# Designing a minibinder against an N-acetyltransferase domain

The target is an N-acetyltransferase domain-containing protein from Eubacteriales.

Target sequence: MPDINLKAVLLVRLSEAELPDLEAFDCGDAEMNSFLKDEAYSEQESGMNSTILLYYQGELAAFCSVCCDSIPLSKKEREEEKIEAAYKVPAIKIARLGRAFKYKDYGVGSFLIDYVKDIAFELSASKVGVRFLTLDAYSGKEQYYSDKGFIRNEAMNKRMDGTVSMRADVFD

Starting binder: MLDEFGIILRIRTENNIVVEIDEEEFDKMTSEERKRAFEYVREKLKEEGYKVLKRRRGKITVKPL

Modelled complex:
Amino acid sequence: MPDINLKAVLLVRLSEAELPDLEAFDCGDAEMNSFLKDEAYSEQESGMNSTILLYYQGELAAFCSVCCDSIPLSKKEREEEKIEAAYKVPAIKIARLGRAFKYKDYGVGSFLIDYVKDIAFELSASKVGVRFLTLDAYSGKEQYYSDKGFIRNEAMNKRMDGTVSMRADVFD
Amino acid sequence: MLDEFGIILRIRTENNIVVEIDEEEFDKMTSEERKRAFEYVREKLKEEGYKVLKRRRGKITVKPL
Repeated sequence: MPDINLKAVLLVRLSEAELPDLEAFDCGDAEMNSFLKDEAYSEQESGMNSTILLYYQGELAAFCSVCCDSIPLSKKEREEEKIEAAYKVPAIKIARLGRAFKYKDYGVGSFLIDYVKDIAFELSASKVGVRFLTLDAYSGKEQYYSDKGFIRNEAMNKRMDGTVSMRADVFD
Repeated sequence: MLDEFGIILRIRTENNIVVEIDEEEFDKMTSEERKRAFEYVREKLKEEGYKVLKRRRGKITVKPL
């Protein structure tokens, strides 16, 4: 497993300057590639999300797109989390996470998750209520996110597109 | 400051700058205690000229401001 050199890592929010780099990005998922290339910038400009790019040694290695969300928690889940009677709990959603195939084994996805977790913590500490990270995991990826500290959202038990809703405590 | 939260701060200066809370102490903390510990650690790191780059549990990766 290659060791990542932190000095070679650059994290930037998508701007016009990075648009030329998006054409060559390939994570092996055509829908994800098309989102980054054709949709991410316009969605960001309309306020629907923010896209964060991870460059490694000058190459675009990964991206994620984040937005605000809220998670309905069941009574049982709220008891387990020790959250008073709030039906919907504020969260930051990782709506998209893509890793360039070349960098698949570098841990760049975990890097981005940890980076977003810190952003969410900073927001929660001083700016706006955020209690969890949330995401929708495709079948077959649930274990990957479980290894990153996510647990399944039981109150959101209907999967329209074969995904599993998951959450991670911003304070963990 | 470690006495109040039981935090063990360690800075690696060669290739990676990492600050760690002792894993056993971290596991004993409630979510609220972890929040307060991280608020404290972030403040001290800023005073030392660092900002948090990423975090997983008690392991905090930093970079110079």

All structures and binding outcomes described here are computed predictions, not measurements.

## A binder loop and the third strand

Benchmarked against the starting binder, the E14Q design ranks about equally for predicted binding. The binder's loop residue Glu14 only grazes target Lys7, and glutamine makes no lasting contact, so this charge seems to matter little. The starting binder remains the working design.

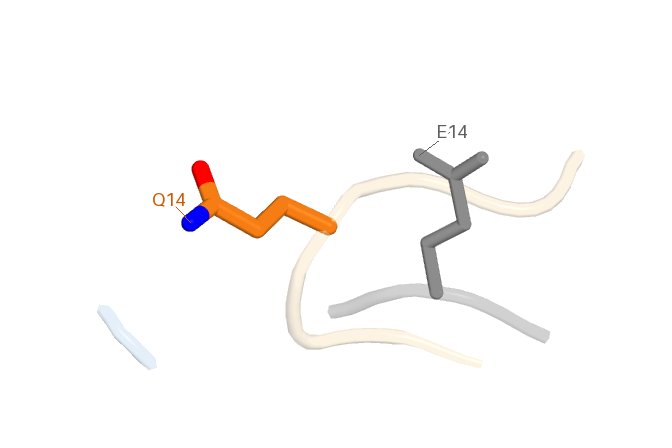
E14Q, with the old binder overlaid on the new pose and no target residue near enough to draw; close-ups show old side chains in gray, new ones in orange and target residues in blue. Dashes in these pictures mark polar contacts in a single prediction; only those that persist from model to model count as bonds in the text.

With R56P, predicted binding goes down. Arg56, on the binder's third strand, forms a salt bridge with target Asp114 and a hydrogen bond to the backbone of target Lys148. The variant cannot be placed reliably. Proline can make neither bond and may also distort the strand.

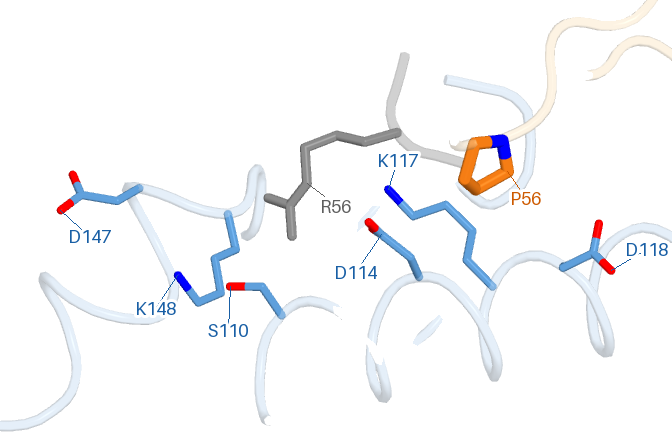
R56P near target Asp114, Lys117 and Lys148.

Scoring S31V + K54I suggests much poorer binding. Binder Ser31, in the second helix, hydrogen-bonds to target Asp169, while binder Lys54 lies against target Phe111 and Asp114. Both mutations remove polar groups near acidic residues, but the complex becomes uncertain and their effects cannot be separated.

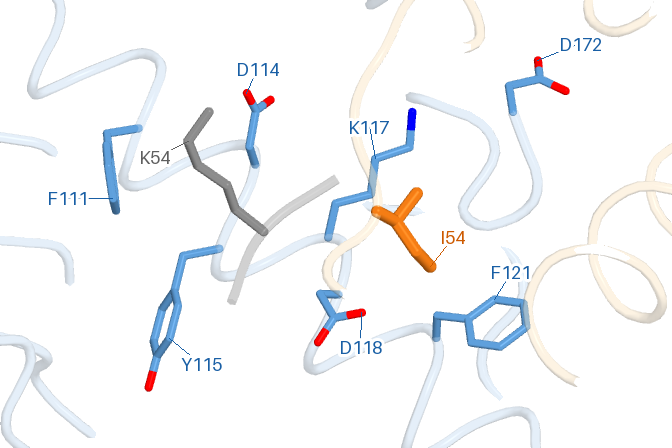
K54I, overlaid on the earlier pose, near target Phe111, Asp114 and Tyr115.

## The binder's helices

As a variant of the working design, F26H + V52S is predicted to be a far weaker binder. Phe26 in the binder's first helix rests against target Asp172, and Val52 in its third strand against target Asp118. No dependable pose emerges. Either polar replacement could weaken the packing, even though the partners are charged.

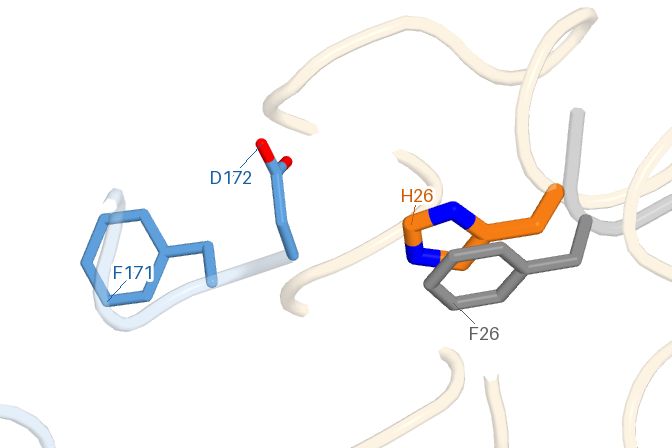
F26H, overlaid on the earlier pose, near target Phe171 and Asp172.

Against the working design, F26R + R56L ranks lower for predicted binding. Arginine at binder position 26 could in principle pair with target Asp172, but no reliable pose supports this. The binder gives up both an aromatic ring and the salt bridge to target Asp114, and either loss might contribute.

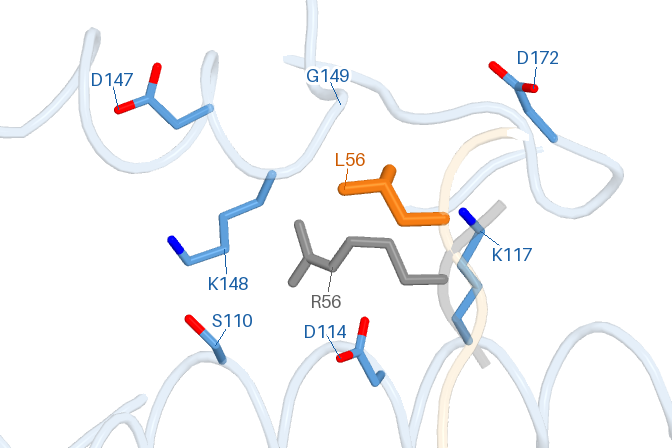
R56L near target Asp114, Lys117 and Lys148.

Modelled binding falls with E39Q + R42T. Both positions, in the binder's second helix, touch target Phe121, and Arg42 also forms salt bridges with target Asp118 and Glu122. Threonine may be too short to reach this group, although the pose is unresolved and the glutamine could share responsibility.

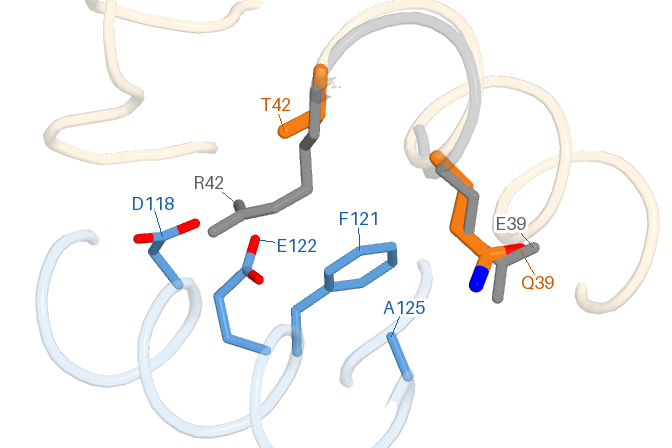
E39Q + R42T near target Asp118, Phe121 and Glu122.

Scoring R34M points to much poorer binding. Binder Arg34 forms a salt bridge with Asp172, the last residue of the target chain. Methionine is long and flexible but uncharged. The variant has no trustworthy placement, which suggests that this ion pair helps anchor the helix.

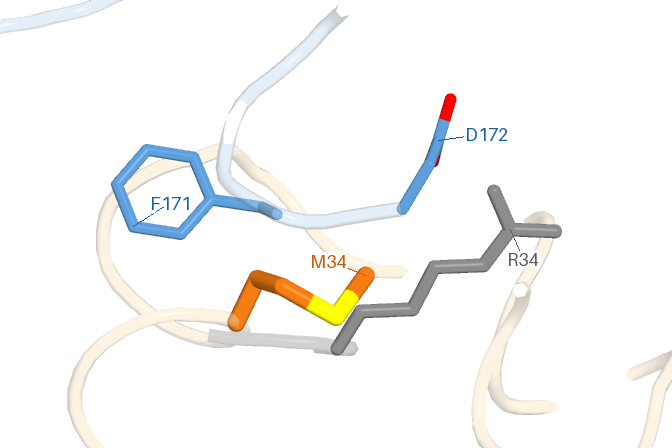
R34M near target Phe171 and Asp172.

## Around the end of the target chain

The R55L design is expected to be a far weaker binder than the working design. Binder Arg55 shares a backbone hydrogen bond with target Asp114 and bonds to the backbone of target Val170 and Asp172. Leucine would relieve a like-charge encounter with target Lys117, but its side chain cannot hydrogen-bond. That loss probably dominates, though the new pose is uncertain.

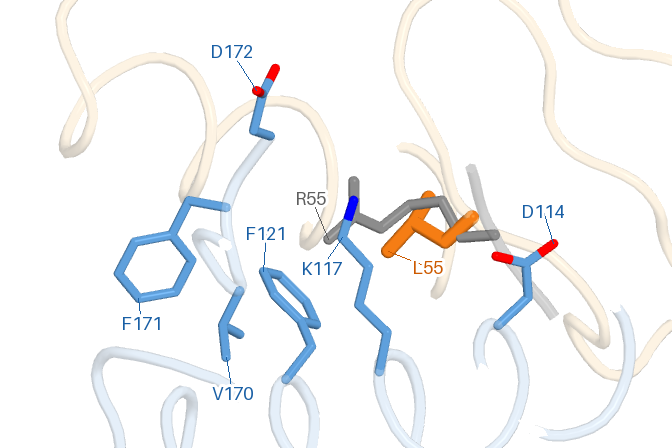
R55L near target Lys117, Val170 and Asp172.

Benchmarked against the working design, S31A + K54P ranks far lower for predicted binding, with no settled pose. Like valine, alanine at binder position 31 lacks the hydroxyl that bonds to target Asp169. Proline removes the charge of binder Lys54 and may bend the strand beside Arg55. Neither effect is isolated.

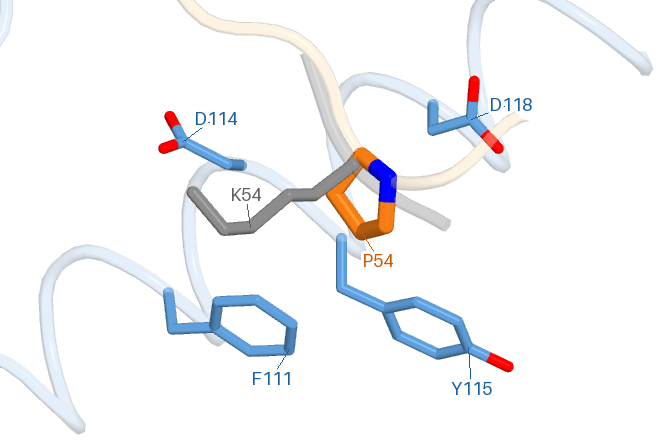
K54P near target Phe111, Asp114 and Tyr115.

With K35F, computed binding goes down. Lys35, in the binder's second helix, lies against target Phe121 and Phe171. Another ring might seem a natural partner, yet the variant cannot be positioned with confidence. Lysine's hydrocarbon stem may already supply suitable packing.

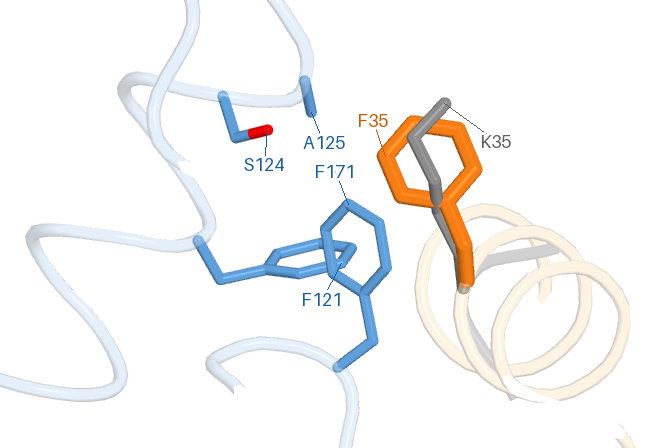
K35F near target Phe121, Ala125 and Phe171.

Scoring K35M also suggests poorer binding, again without a clear pose. Methionine resembles lysine in shape, so bulk alone cannot explain both results at binder position 35. The positive charge may help near this acidic target surface, but the contacts show no salt bridge to account for it.

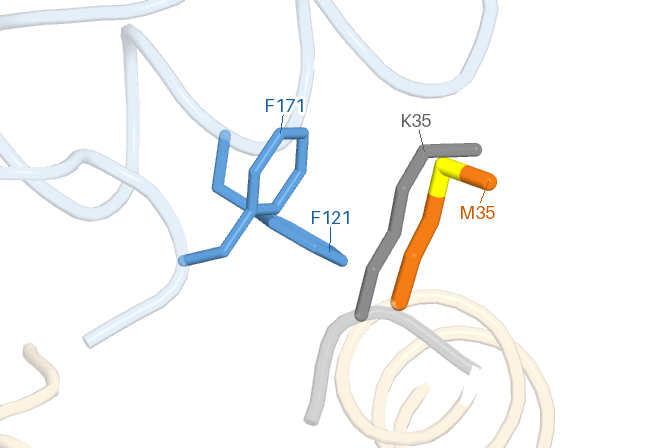
K35M near target Phe121 and Phe171.

## The hydrophobic surface and its rim

As a variant of the working design, L53I is predicted to be a stronger binder. Binder Leu53 touches target Phe111 and Tyr115, whereas isoleucine touches target Leu6 and Phe111. Its branching near the backbone suits a strand and may improve the fit. Elsewhere, binder Asn15 meets target Asn5, binder Lys54 gains a salt bridge with target Asp3, and binder Arg56 stops resting on target Lys148. L53I becomes the working design.

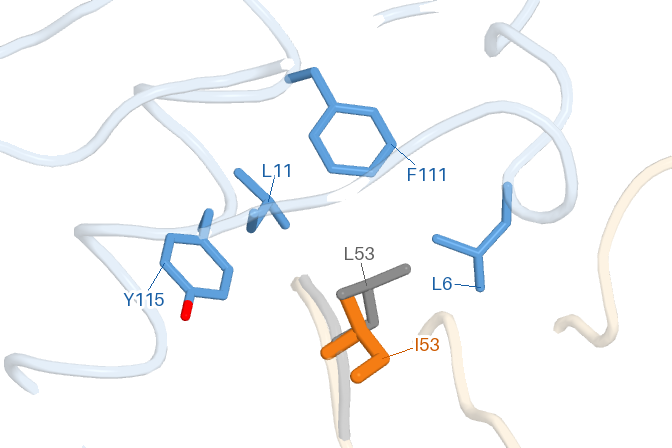
L53I near target Leu6, Leu11, Phe111 and Tyr115.

Benchmarked against this new working design, R55L ranks far lower for predicted binding. Binder Arg55 still bonds to the backbone of target Val170 and Asp172, and substituting leucine again leaves the complex poorly defined. The repeated result supports an anchoring role for those bonds.

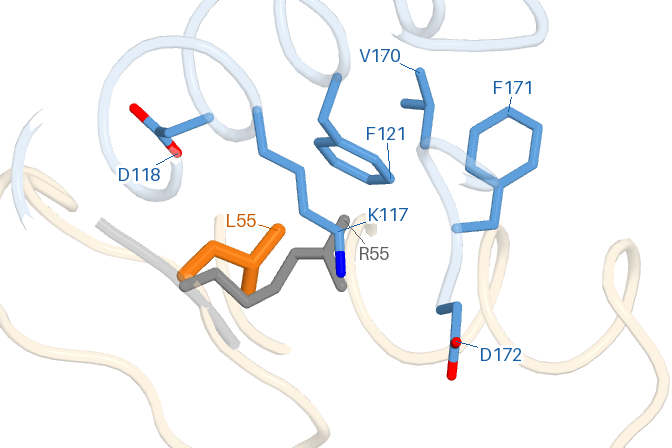
R55L near target Lys117, Phe121, Val170 and Asp172.

With F38L, predicted binding goes up. Phenylalanine and leucine at this position in the binder's second helix both contact target Phe121, and binder Arg57 now reaches target Asp172. The smaller side chain may let the surfaces settle together, although the contacts do not establish this. F38L joins the working design.

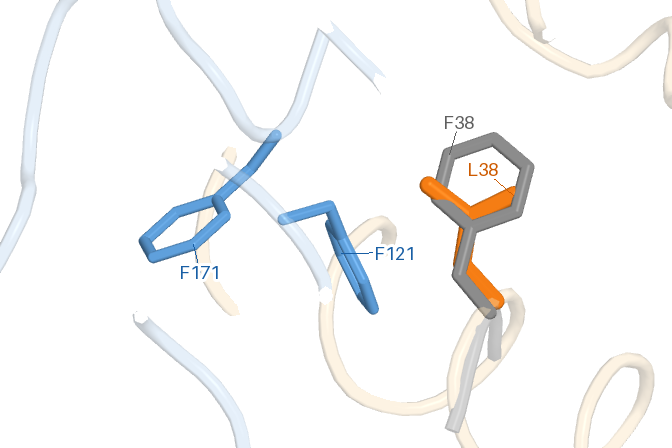
F38L near target Phe121 and Phe171.

Scoring R42Y + R56A suggests better binding. Binder Tyr42 replaces arginine's salt bridge to target Asp118 with a hydrogen bond and lies against target Phe121 and Glu122. Unlike threonine, it offers a broad ring and a far-reaching hydroxyl. Binder Ala56 gives up the salt bridge to target Asp114 and only brushes the surface. That bridge is therefore dispensable here, so it may not explain the earlier proline and leucine results.

Nearby, binder Leu38 gains contact with target Phe171 and binder Thr61 with target Leu6, while binder Lys35 and Glu39 leave target Phe121. Neither mutation can be credited alone, and both enter the working design.

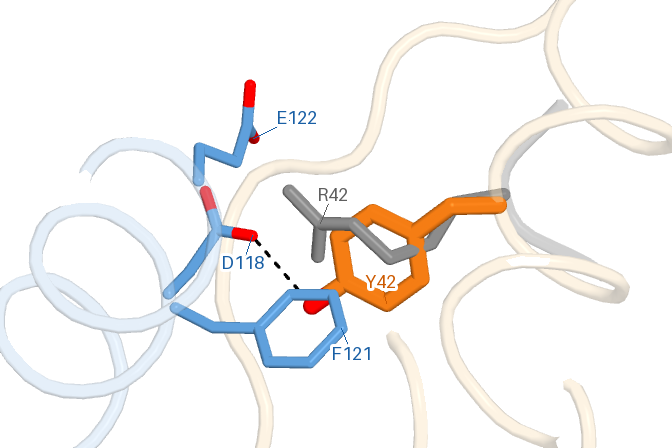
R42Y near target Asp118, Phe121 and Glu122.

As a variant of the working design, T61Y is predicted to be a far weaker binder. Thr61, on the binder's fourth strand, sits against target Leu6. Tyrosine may be too bulky for this space, though no reliable pose confirms a clash. Threonine is retained.

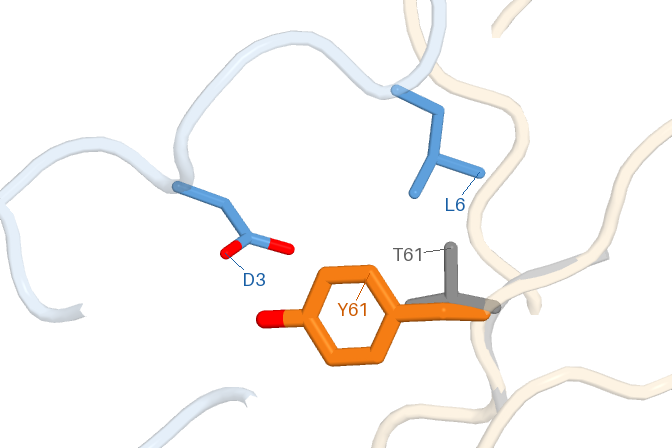
T61Y, overlaid on the earlier pose, near target Asp3 and Leu6.

## The complete interface

The best design is L53I + F38L + R42Y + R56A. Its predicted binding is far better than the starting binder's, and its interface is modelled with confidence.

Final binder: MLDEFGIILRIRTENNIVVEIDEEEFDKMTSEERKRALEYVYEKLKEEGYKVIKRARGKITVKPL

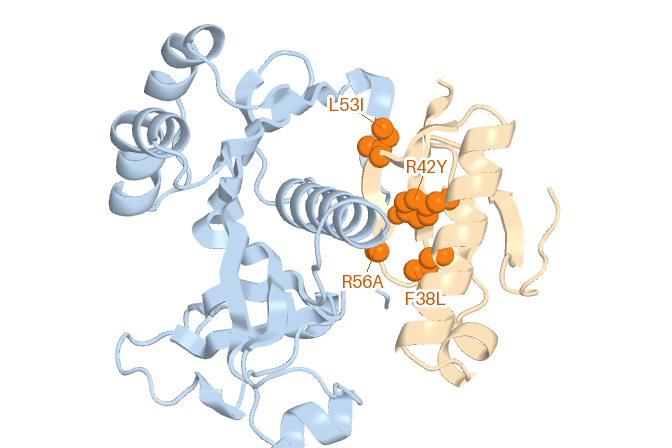
The final complex, with the target pale blue, the binder pale orange and side chains that differ from the start as orange spheres.

The predictions favor a binder that covers the target's hydrophobic residues with modestly sized side chains. Binder Leu38 and the stem of Lys35 meet target Phe171, Leu38 also meets target Phe121, and binder Ile53 and Thr61 lie against target Leu6. At binder position 42, tyrosine combines packing on target Phe121 with a hydrogen bond to target Asp118, and it is favored together with alanine at 56.

Around this packing, the models favor positive charges and hydrogen-bond donors. Binder Arg34 and Arg57 pair with target Asp172, and binder Arg55 holds the backbone at the end of the target chain. Binder Lys54 pairs with target Asp3 and Asp114, and binder Ser31 bonds to target Arg131 and Asp169. The case for keeping binder Ser31, Lys54, Phe26 and Val52 is less direct, because they are only mutated in pairs.

The predictions disfavor nonpolar replacements for binder Arg34, Lys35 and Arg55, proline in the third strand, and a large ring at position 61.